The target is the bacterial chaperone NapD: MNISGVVVHTLPENAAALQEQIAALAGVEVHATQDDGRMVITIEDTPEIGPAETLMQVQNLPGVLSAAMIYNYCDE

The starting binder is an antibody Fv, numbered sequentially along each chain: VH: QVQLVESGPALVKPTQTLTLTCSFSGFSVSIDEMDVSWIRQPPGKALEWLALILIQNFKSYSSSLKTRLTISKDTSKSQVVLTMTNMDPVDTATYYCARMAQLETGTPLTADLWGRGTLVTVSS VL: QPVLTQPPSASGTPGQRVTISCSGSSSNPRILGISWYQQVPGTAPKLLIYGNTKRPSGVPDRFSGSKSATSASLAISGLQSEDEADYYCAALVVGDGLAYVFGGGTKLTVL

A model of the two together, with the target as the first chain:
Amino acid sequence: MNISGVVVHTLPENAAALQEQIAALAGVEVHATQDDGRMVITIEDTPEIGPAETLMQVQNLPGVLSAAMIYNYCDE
Amino acid sequence: QVQLVESGPALVKPTQTLTLTCSFSGFSVSIDEMDVSWIRQPPGKALEWLALILIQNFKSYSSSLKTRLTISKDTSKSQVVLTMTNMDPVDTATYYCARMAQLETGTPLTADLWGRGTLVTVSS
Amino acid sequence: QPVLTQPPSASGTPGQRVTISCSGSSSNPRILGISWYQQVPGTAPKLLIYGNTKRPSGVPDRFSGSKSATSASLAISGLQSEDEADYYCAALVVGDGLAYVFGGGTKLTVL
């Protein structure tokens, strides 16, 4: 298991729509949201792309102000 | 070298609001660069996690207590603040703050540095 | 909500090896690695093990952690009287939010 925890910050008015777009990305789950447009997501590896590429896809979504890694966990 | 110190009242009456602060000291360390948790321990009982505030200002709370808890950072004073409303004698405990850190790539956040704790007694 | 279960007590004699188990609820939340804390009575907890098996600097190698699919163990070899303490497992969990969860603790008695 290889999981990265990420805080995504969006404008509050965009949060619901971006949450849906972010959750639709392969290997991504949304776990918690906050009223100020912040959310916690996890990013897992997929067979096609790694977590760094997925994080860049999140960062590049229109309306995303920032996406920063909190931790990563690798089960060995 | 970072030290964490909890401060707040030793005695609180039932129904009052508890405010605790976690202060840190150590050169070249900012509260904005730390993830911080509050944890409590009633006398003779287990540790209970209360709340977490991340560097990115995301806040998370114990599900059973979340309606009573507020965590925040006061950057101007280099403090993390916990507020707990409607105190009851069962909330009598030692309250700790702890730094949450990823100590090695591939490992999760852990409480690697703890304050000494502050005993809060809730009694009439 | 997620529960980490530990035996309430354990015991051993000096020089023996003792293990303390930690098992998670099988429900929902993902448990992201187990940490272990030692708490000597009257003091704050101290981190012994993180990431299931890793020791921070200053922790003797007679403390070791291991993990299986749903449970973890702390082993203390060469048991010493100073090891008499409370031991807690804990984990960062995700699922219905983000949380840190402690086990109920194990009181270790050195006979």
């Amino acid at each position: 298991m290889n999981i990265s925890g990420v805080v995504v910050h969006t404008l509050p008015e965009n949060a619901a729509a971006l949450q849906e777009q972010i959750a639709a990305l392969a290997g991504v789950e949304v776990h918690a949201t906050q009223d100020d447009g912040r959310m916690v997501i996890t990013i897992e590896d997929t067979p096609e792309i790694g977590p760094a590429e997925t994080l860049m896809q999140v960062q590049n979504l229109p309306g995303v102000l920032s996406a920063a890694m909190i931790y990563n966990y690798c089960d060995e | 070298q970072v030290q964490l110190v909890e401060s707040g009242p030793a005695l609180v009456k039932p129904t009052q609001t508890l405010t605790l602060t976690c202060s840190f000291s150590g050169f070249s360390v900012s509260i904005d660069e730390m993830d911080v948790s509050w944890i409590r321990q009633p006398p003779g009982k287990a540790l209970e996690w209360l709340a977490l505030i991340l560097i990115q200002n995301f806040k998370s709370y114990s599900s059973s207590l979340k309606t009573r808890l507020t965590i925040s950072k006061d950057t101007s004073k280099s403090q993390v603040v916990l507020t707990m409303t409607n105190m009851d004698p069962v909330d009598t405990a030692t309250y700790y703050c702890a730094r949450m850190a990823q100590l090695e790539t591939g490992t999760p956040l852990t409480a690697d540095l703890w304050g000494r704790g502050t005993l809060v007694t809730v009694s009439s | 909500q997620p529960v980490l279960t530990q035996p309430p007590s354990a015991s051993g004699t000096p020089g023996q090896r003792v293990t303390i188990s930690c098992s998670g609820s099988s429900s929902n939340p993902r448990i992201l690695g187990i940490s272990w804390y030692q708490q000597v009575p009257g003091t704050a907890p101290k981190l012994l093990i993180y990431g299931n098996t890793k020791r921070p600097s200053g922790v003797p190698d007679r403390f070791s952690g291991s993990k299986s699919a749903t449970s973890a163990s702390l082993a203390i070899s060469g048991l010493q009287s100073e090891d008499e303490a409370d031991y807690y497992c804990a984990a960062l969990v995700v699922g219905d939010g983000l949380a840190y969860v402690f086990g109920g603790g194990t009181k270790l008695t050195v006979l």

The site lies on NapD's β-strands. VH CDR-H2 covers the target's V7, A32 to Q34, R38 to V40 and I70, while CDR-H3 runs along Y71 to C74. VL meets the target's H31, Y71 and Y73 and forms salt bridges with E29, E44 and D75. Nothing here is measured in a lab: all structures are computed, and each effect is judged by a structure prediction model's interface score. Each mutant is compared with the parent, the best design up to that point.

## VL L98->F

VL L98, in CDR-L3, only grazes NapD's Y71. What does a larger, aromatic side chain do here?

Predicted binding is essentially unchanged, and the parent stays. F98 packs against the target's V40 and Y71, and VH L109 picks up I70. There seems to be room for the ring, but extra contacts do not automatically make a better design.

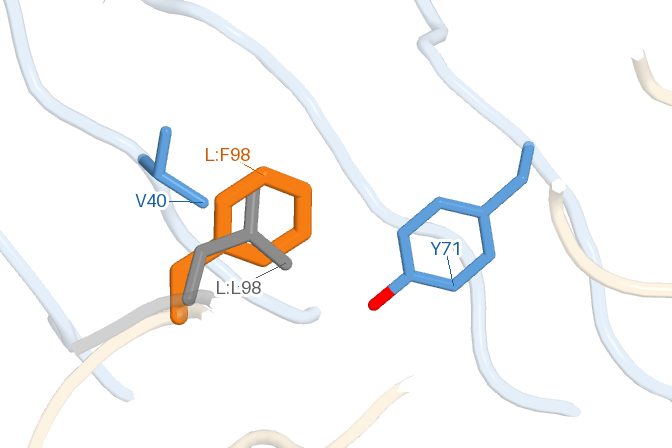
VL L98->F beside NapD's V40 and Y71, with the old side chain gray, the new one orange and target residues blue. In every panel, a dashed line is a polar contact in that particular model; some don't hold up in repeat predictions, and the text doesn't count them.

## VH F58->L

VH F58, in CDR-H2, lies against NapD's V7, A32, T33, Q34, R38, M39 and V40. Can leucine, also hydrophobic, do the same job?

Predicted affinity is lower. L58 keeps only V7 and V40, and VH L109 loses the target's Y71. The broad, flat ring probably covers a surface that leucine cannot span.

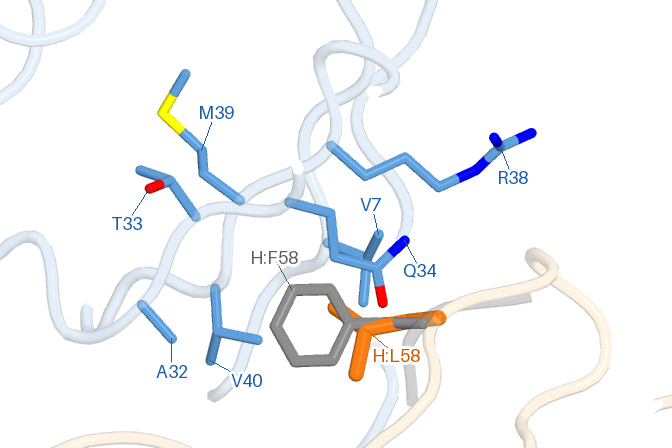
VH F58->L with NapD's V7, A32 to Q34 and R38 to V40.

## VH F58->R

The patch under VH F58 includes NapD's polar T33 and Q34 as well as V7 and V40. How does a long, charged side chain fare there?

The predicted effect is strongly negative. The model cannot place this mutant with confidence, so there are no contacts to read. Plausibly, a positive charge is costly against two valines and near the target's R38.

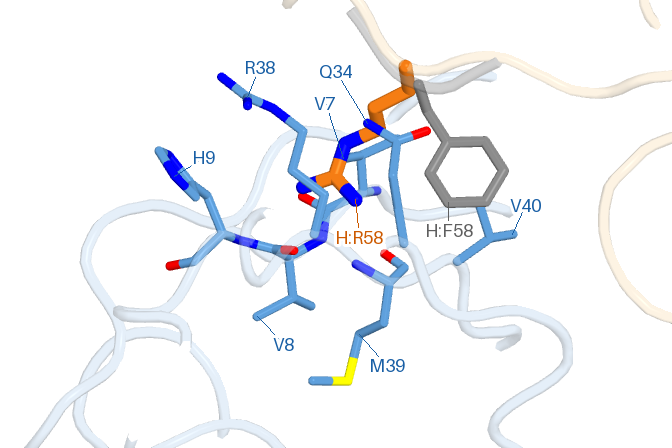
VH F58->R laid onto the parent's pose, with NapD's V7 to H9, Q34 and R38 to V40.

## VH L54->M

VH L54, also in CDR-H2, rests on NapD's I70. What happens with unbranched, flexible methionine?

This mutant is inferior by the score. M54 still reaches I70, but VH N57 loses its backbone hydrogen bond to the target's Q34, VH G106 loses its bond to N72, and VH F58 leaves T33. Leucine's shape may help seat the surrounding loops.

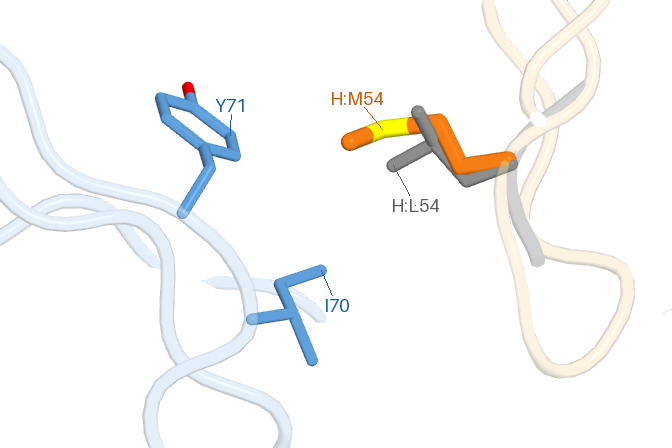
VH L54->M with NapD's I70 and Y71, the old binder laid onto the new pose.

## VH Q56->N

VH Q56 packs on NapD's V7, and its backbone forms a hydrogen bond to R38. Asparagine is the same amide, one carbon shorter. Does that carbon matter?

Predicted affinity is much lower. The backbone bond survives, but the contact with V7 is gone. The side chain apparently needs glutamine's reach, so even a conservative edit can be expensive.

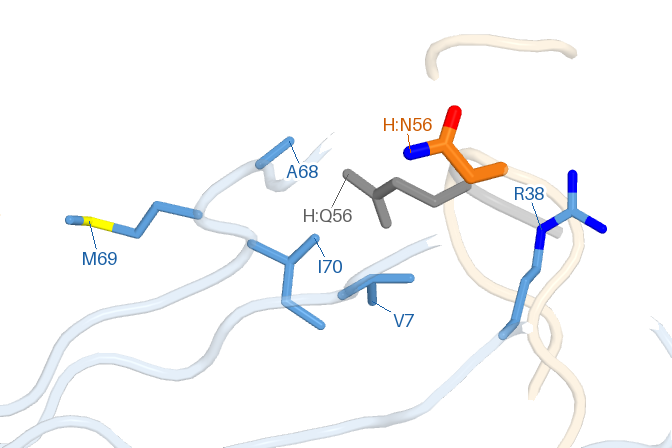
VH Q56->N with NapD's V7, R38 and A68 to I70.

## VH Q56->F

NapD's V7, on which VH Q56 leans, is hydrophobic. How would an aromatic ring suit it?

Predicted binding is sharply reduced, and no reliable pose emerges. Contacts cannot explain this, though a rigid ring may be too bulky for a space that slender glutamine fits.

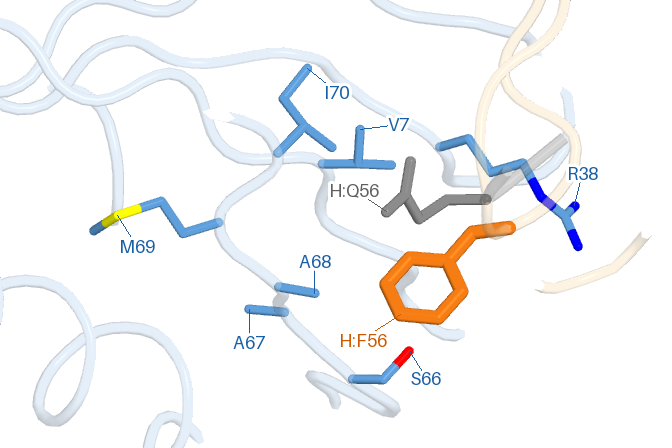
VH Q56->F with NapD's V7, R38 and S66 to I70.

## VH T105->E

VH T105, in CDR-H3, makes only glancing contact with NapD's N72. What comes of a negative charge at this edge?

The predicted effect is positive, and this mutant becomes the parent. E105 itself still just brushes N72. The new contacts are elsewhere: VH Q56 adds the target's A68, and VH L109 adds I70. The edit may act indirectly on how the loops sit, since no salt bridge accounts for the gain.

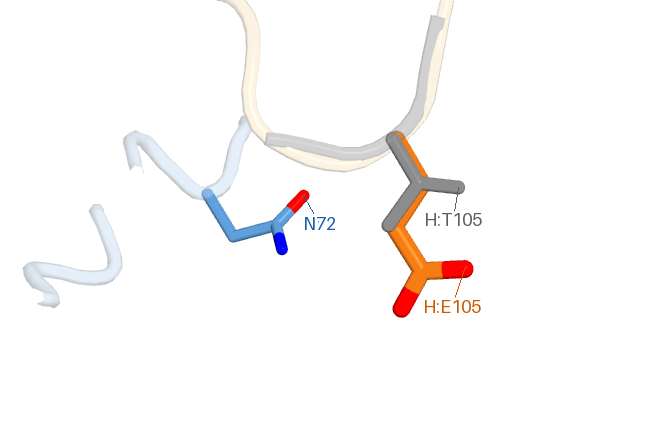
VH T105->E beside NapD's N72.

## VH L54->I

In the parent, now carrying VH E105, VH L54 still packs on NapD's I70. Isoleucine has the same atoms but branches nearer the backbone. Are the two interchangeable?

By the score, the mutant is far inferior. I54 keeps I70, yet VH Q56 loses the target's A68, VH N57 its bond to Q34, and VH F58 its contact with T33. Methionine cost those last two as well, suggesting that leucine's exact shape positions CDR-H2.

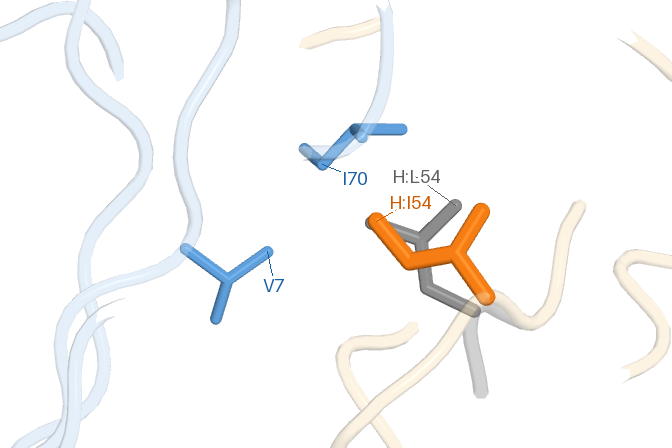
VH L54->I with NapD's V7 and I70.

## VH Q56->V

VH Q56 now packs on NapD's V7 and A68, with its backbone bonded to R38. What about a compact hydrophobic residue?

Predicted affinity falls. V56 holds V7 and the backbone bond but misses A68, while VH F58 loses the target's T33 and VH L109 loses I70. Valine costs less than asparagine or phenylalanine did on the earlier parent, perhaps because it retains V7. Taken together, the three edits point to a need for length without bulk.

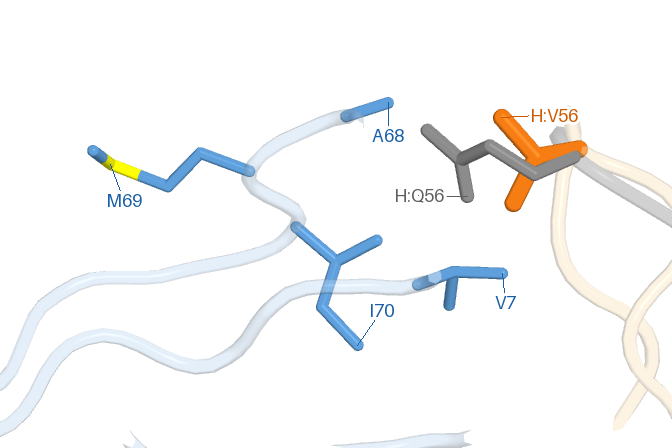
VH Q56->V with NapD's V7 and A68 to I70.

## VH L109->F

VH L109, in CDR-H3, packs on NapD's I70, next to Y71. What does phenylalanine make of these neighbors?

The predicted effect is large and negative. F109 packs on Y71 instead of I70. VL V94 gains the target's T42, but VH Q56 loses A68 and VH F58 loses T33. The larger ring may shift the Fv on the sheet at the expense of CDR-H2.

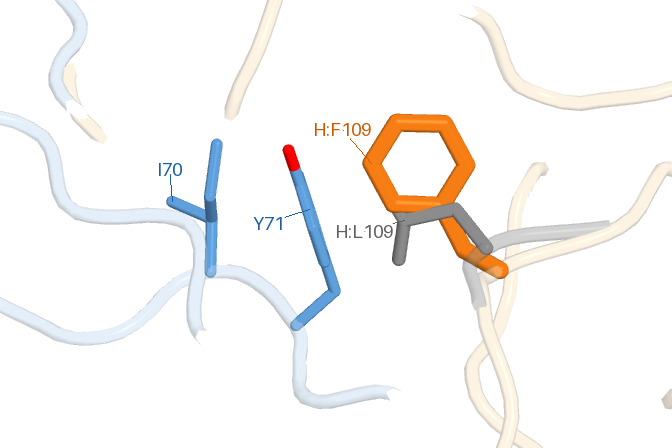
VH L109->F with NapD's I70 and Y71.

## VH L109->V

Valine would shorten the side chain that VH L109 lays on NapD's I70. How does the interface respond?

Predicted binding is greatly reduced. V109 scarcely reaches I70 or Y71. Again VL V94 gains the target's T42 and VH Q56 loses A68. With both a larger and a smaller residue faring badly, leucine looks like the size this spot accommodates.

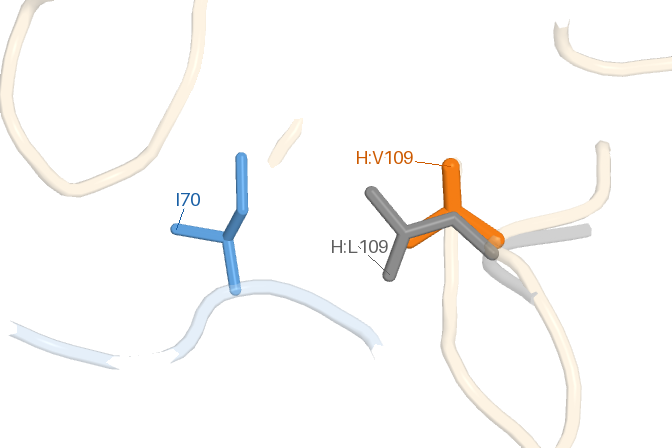
VH L109->V beside NapD's I70.

## VH D35->N

VH D35, in CDR-H1, has no consistent contact with NapD. Does removing its charge while keeping its shape make a difference?

Predicted affinity is lower, so the parent keeps D35. N35 comes just within reach of the target's I70, and no other contact changes. The contacts leave this drop unexplained.

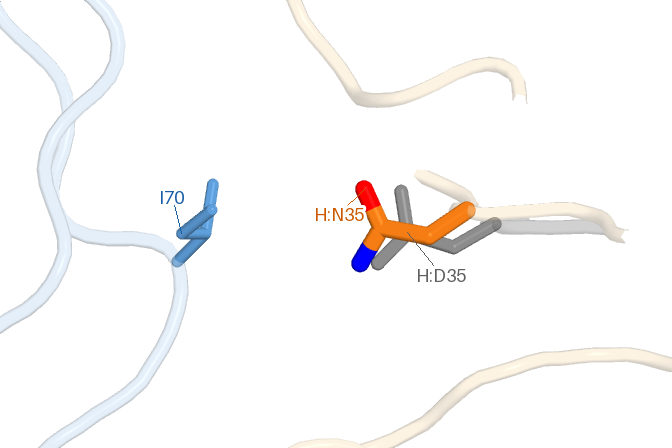
VH D35->N near NapD's I70.

## VH P108->F

VH P108, in CDR-H3, packs on NapD's Y73, with Y71 nearby. What follows from placing a phenyl ring beside these tyrosines?

The score ranks this mutant as inferior. F108 packs on both, but VL L32 loses Y71. The ring probably competes for a surface that VL already covers.

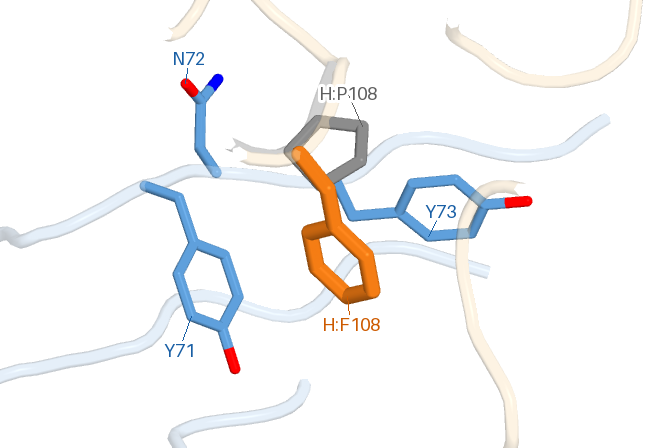
VH P108->F with NapD's Y71, N72 and Y73.

## VH P108->G

Glycine would remove the ring that VH P108 sets against NapD's Y73 and loosen the backbone. Where does that leave the design?

Predicted binding is improved, and VH G108 joins E105 in the new parent. G108 forms a backbone-to-backbone hydrogen bond with the target's N72, and VL L98 gains V40. Meanwhile VH Q102 gives up its bond to the N72 side chain, and VH L109 leaves I70.

Proline has no backbone NH to donate, whereas glycine does. Phenylalanine has one too, so the likely advantage is an available NH together with the flexibility and small size needed to approach the strand.

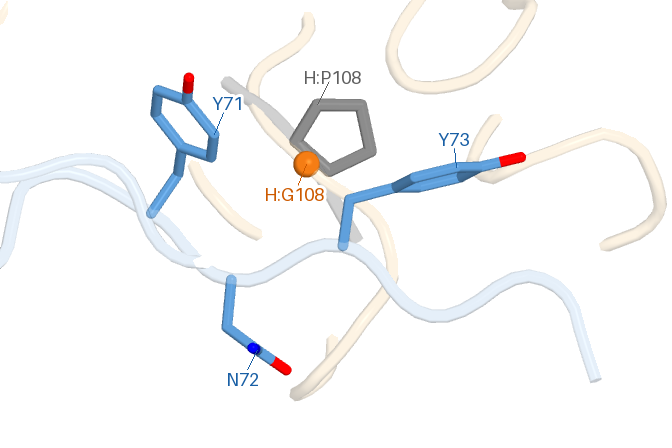
VH P108->G with NapD's Y71, N72 and Y73.

## VL G97->R

VL G97, in CDR-L3, pairs backbone to backbone with NapD's H31. What happens when this position acquires a long, charged side chain?

The predicted effect is negative. The H31 bond disappears, and R97 merely skims the target's A32. VL L98 loses V40 and VH F58 loses T33. Glycine probably permits a close backbone approach that arginine disturbs.

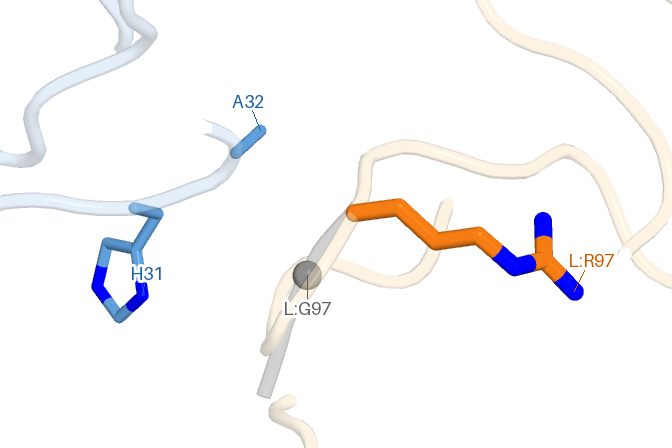
VL G97->R with NapD's H31 and A32.

## VH D35->N with G108 present

In the parent carrying VH E105 and G108, VH D35 lightly touches NapD's I70. What does asparagine do in this setting?

Predicted affinity is higher, and the edit is kept. N35 touches I70 just as lightly, so contacts do not explain the gain. One possibility is that G108 lets this position sit nearer the hydrophobic I70, where a neutral amide costs less than a charge. The same edit was unfavorable alongside VH P108, so its value depends on the rest of the design.

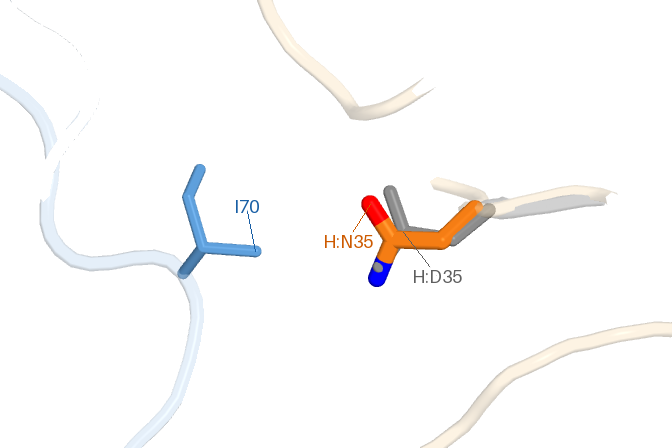
VH D35->N in the G108 parent, near NapD's I70.

## What NapD asks of a binder

The best design carries VH D35->N, T105->E and P108->G. It is far superior to the start by the score, and its interface is predicted with confidence.

Its sequence is: VH: QVQLVESGPALVKPTQTLTLTCSFSGFSVSIDEMNVSWIRQPPGKALEWLALILIQNFKSYSSSLKTRLTISKDTSKSQVVLTMTNMDPVDTATYYCARMAQLEEGTGLTADLWGRGTLVTVSS VL: QPVLTQPPSASGTPGQRVTISCSGSSSNPRILGISWYQQVPGTAPKLLIYGNTKRPSGVPDRFSGSKSATSASLAISGLQSEDEADYYCAALVVGDGLAYVFGGGTKLTVL

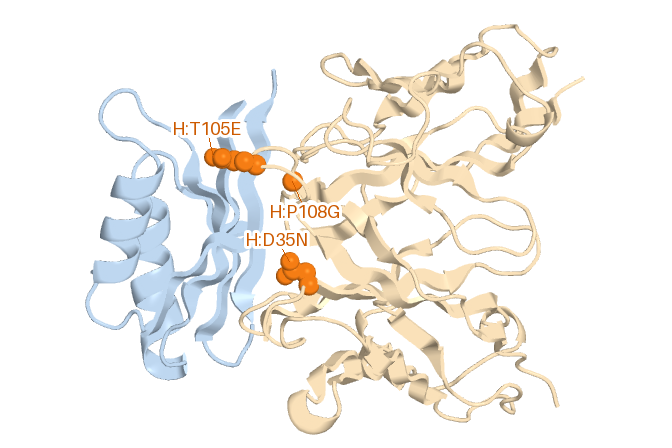
The whole final complex, with NapD pale blue, the binder pale orange and side chains that differ from the start as orange spheres.

In CDR-H2, the predictions favor a broad aromatic ring at VH 58 over the target's V7 and V40, and long, slender glutamine at VH 56, reaching V7 and A68. They prefer leucine at VH 54, although VH I55 is what packs on I70 in the final model.

In CDR-H3, they favor leucine at VH 109, finally against the target's Y71, and backbone pairing of VH 106 to 108 with N72 and C74, helped by glycine at 108. Glutamate suits VH 105, and asparagine suits VH 35 once G108 is present. In VL, glycine at 97 preserves the pairing with the target's H31, while 98 accepts leucine or phenylalanine. The salt bridges from VL R30 and K67 persist but are untested.

The predictions argue against arginine at VH 58 or VL 97, a shorter side chain at VH 56, 58 or 109, phenylalanine at VH 56, 108 or 109, and even close substitutes for VH L54.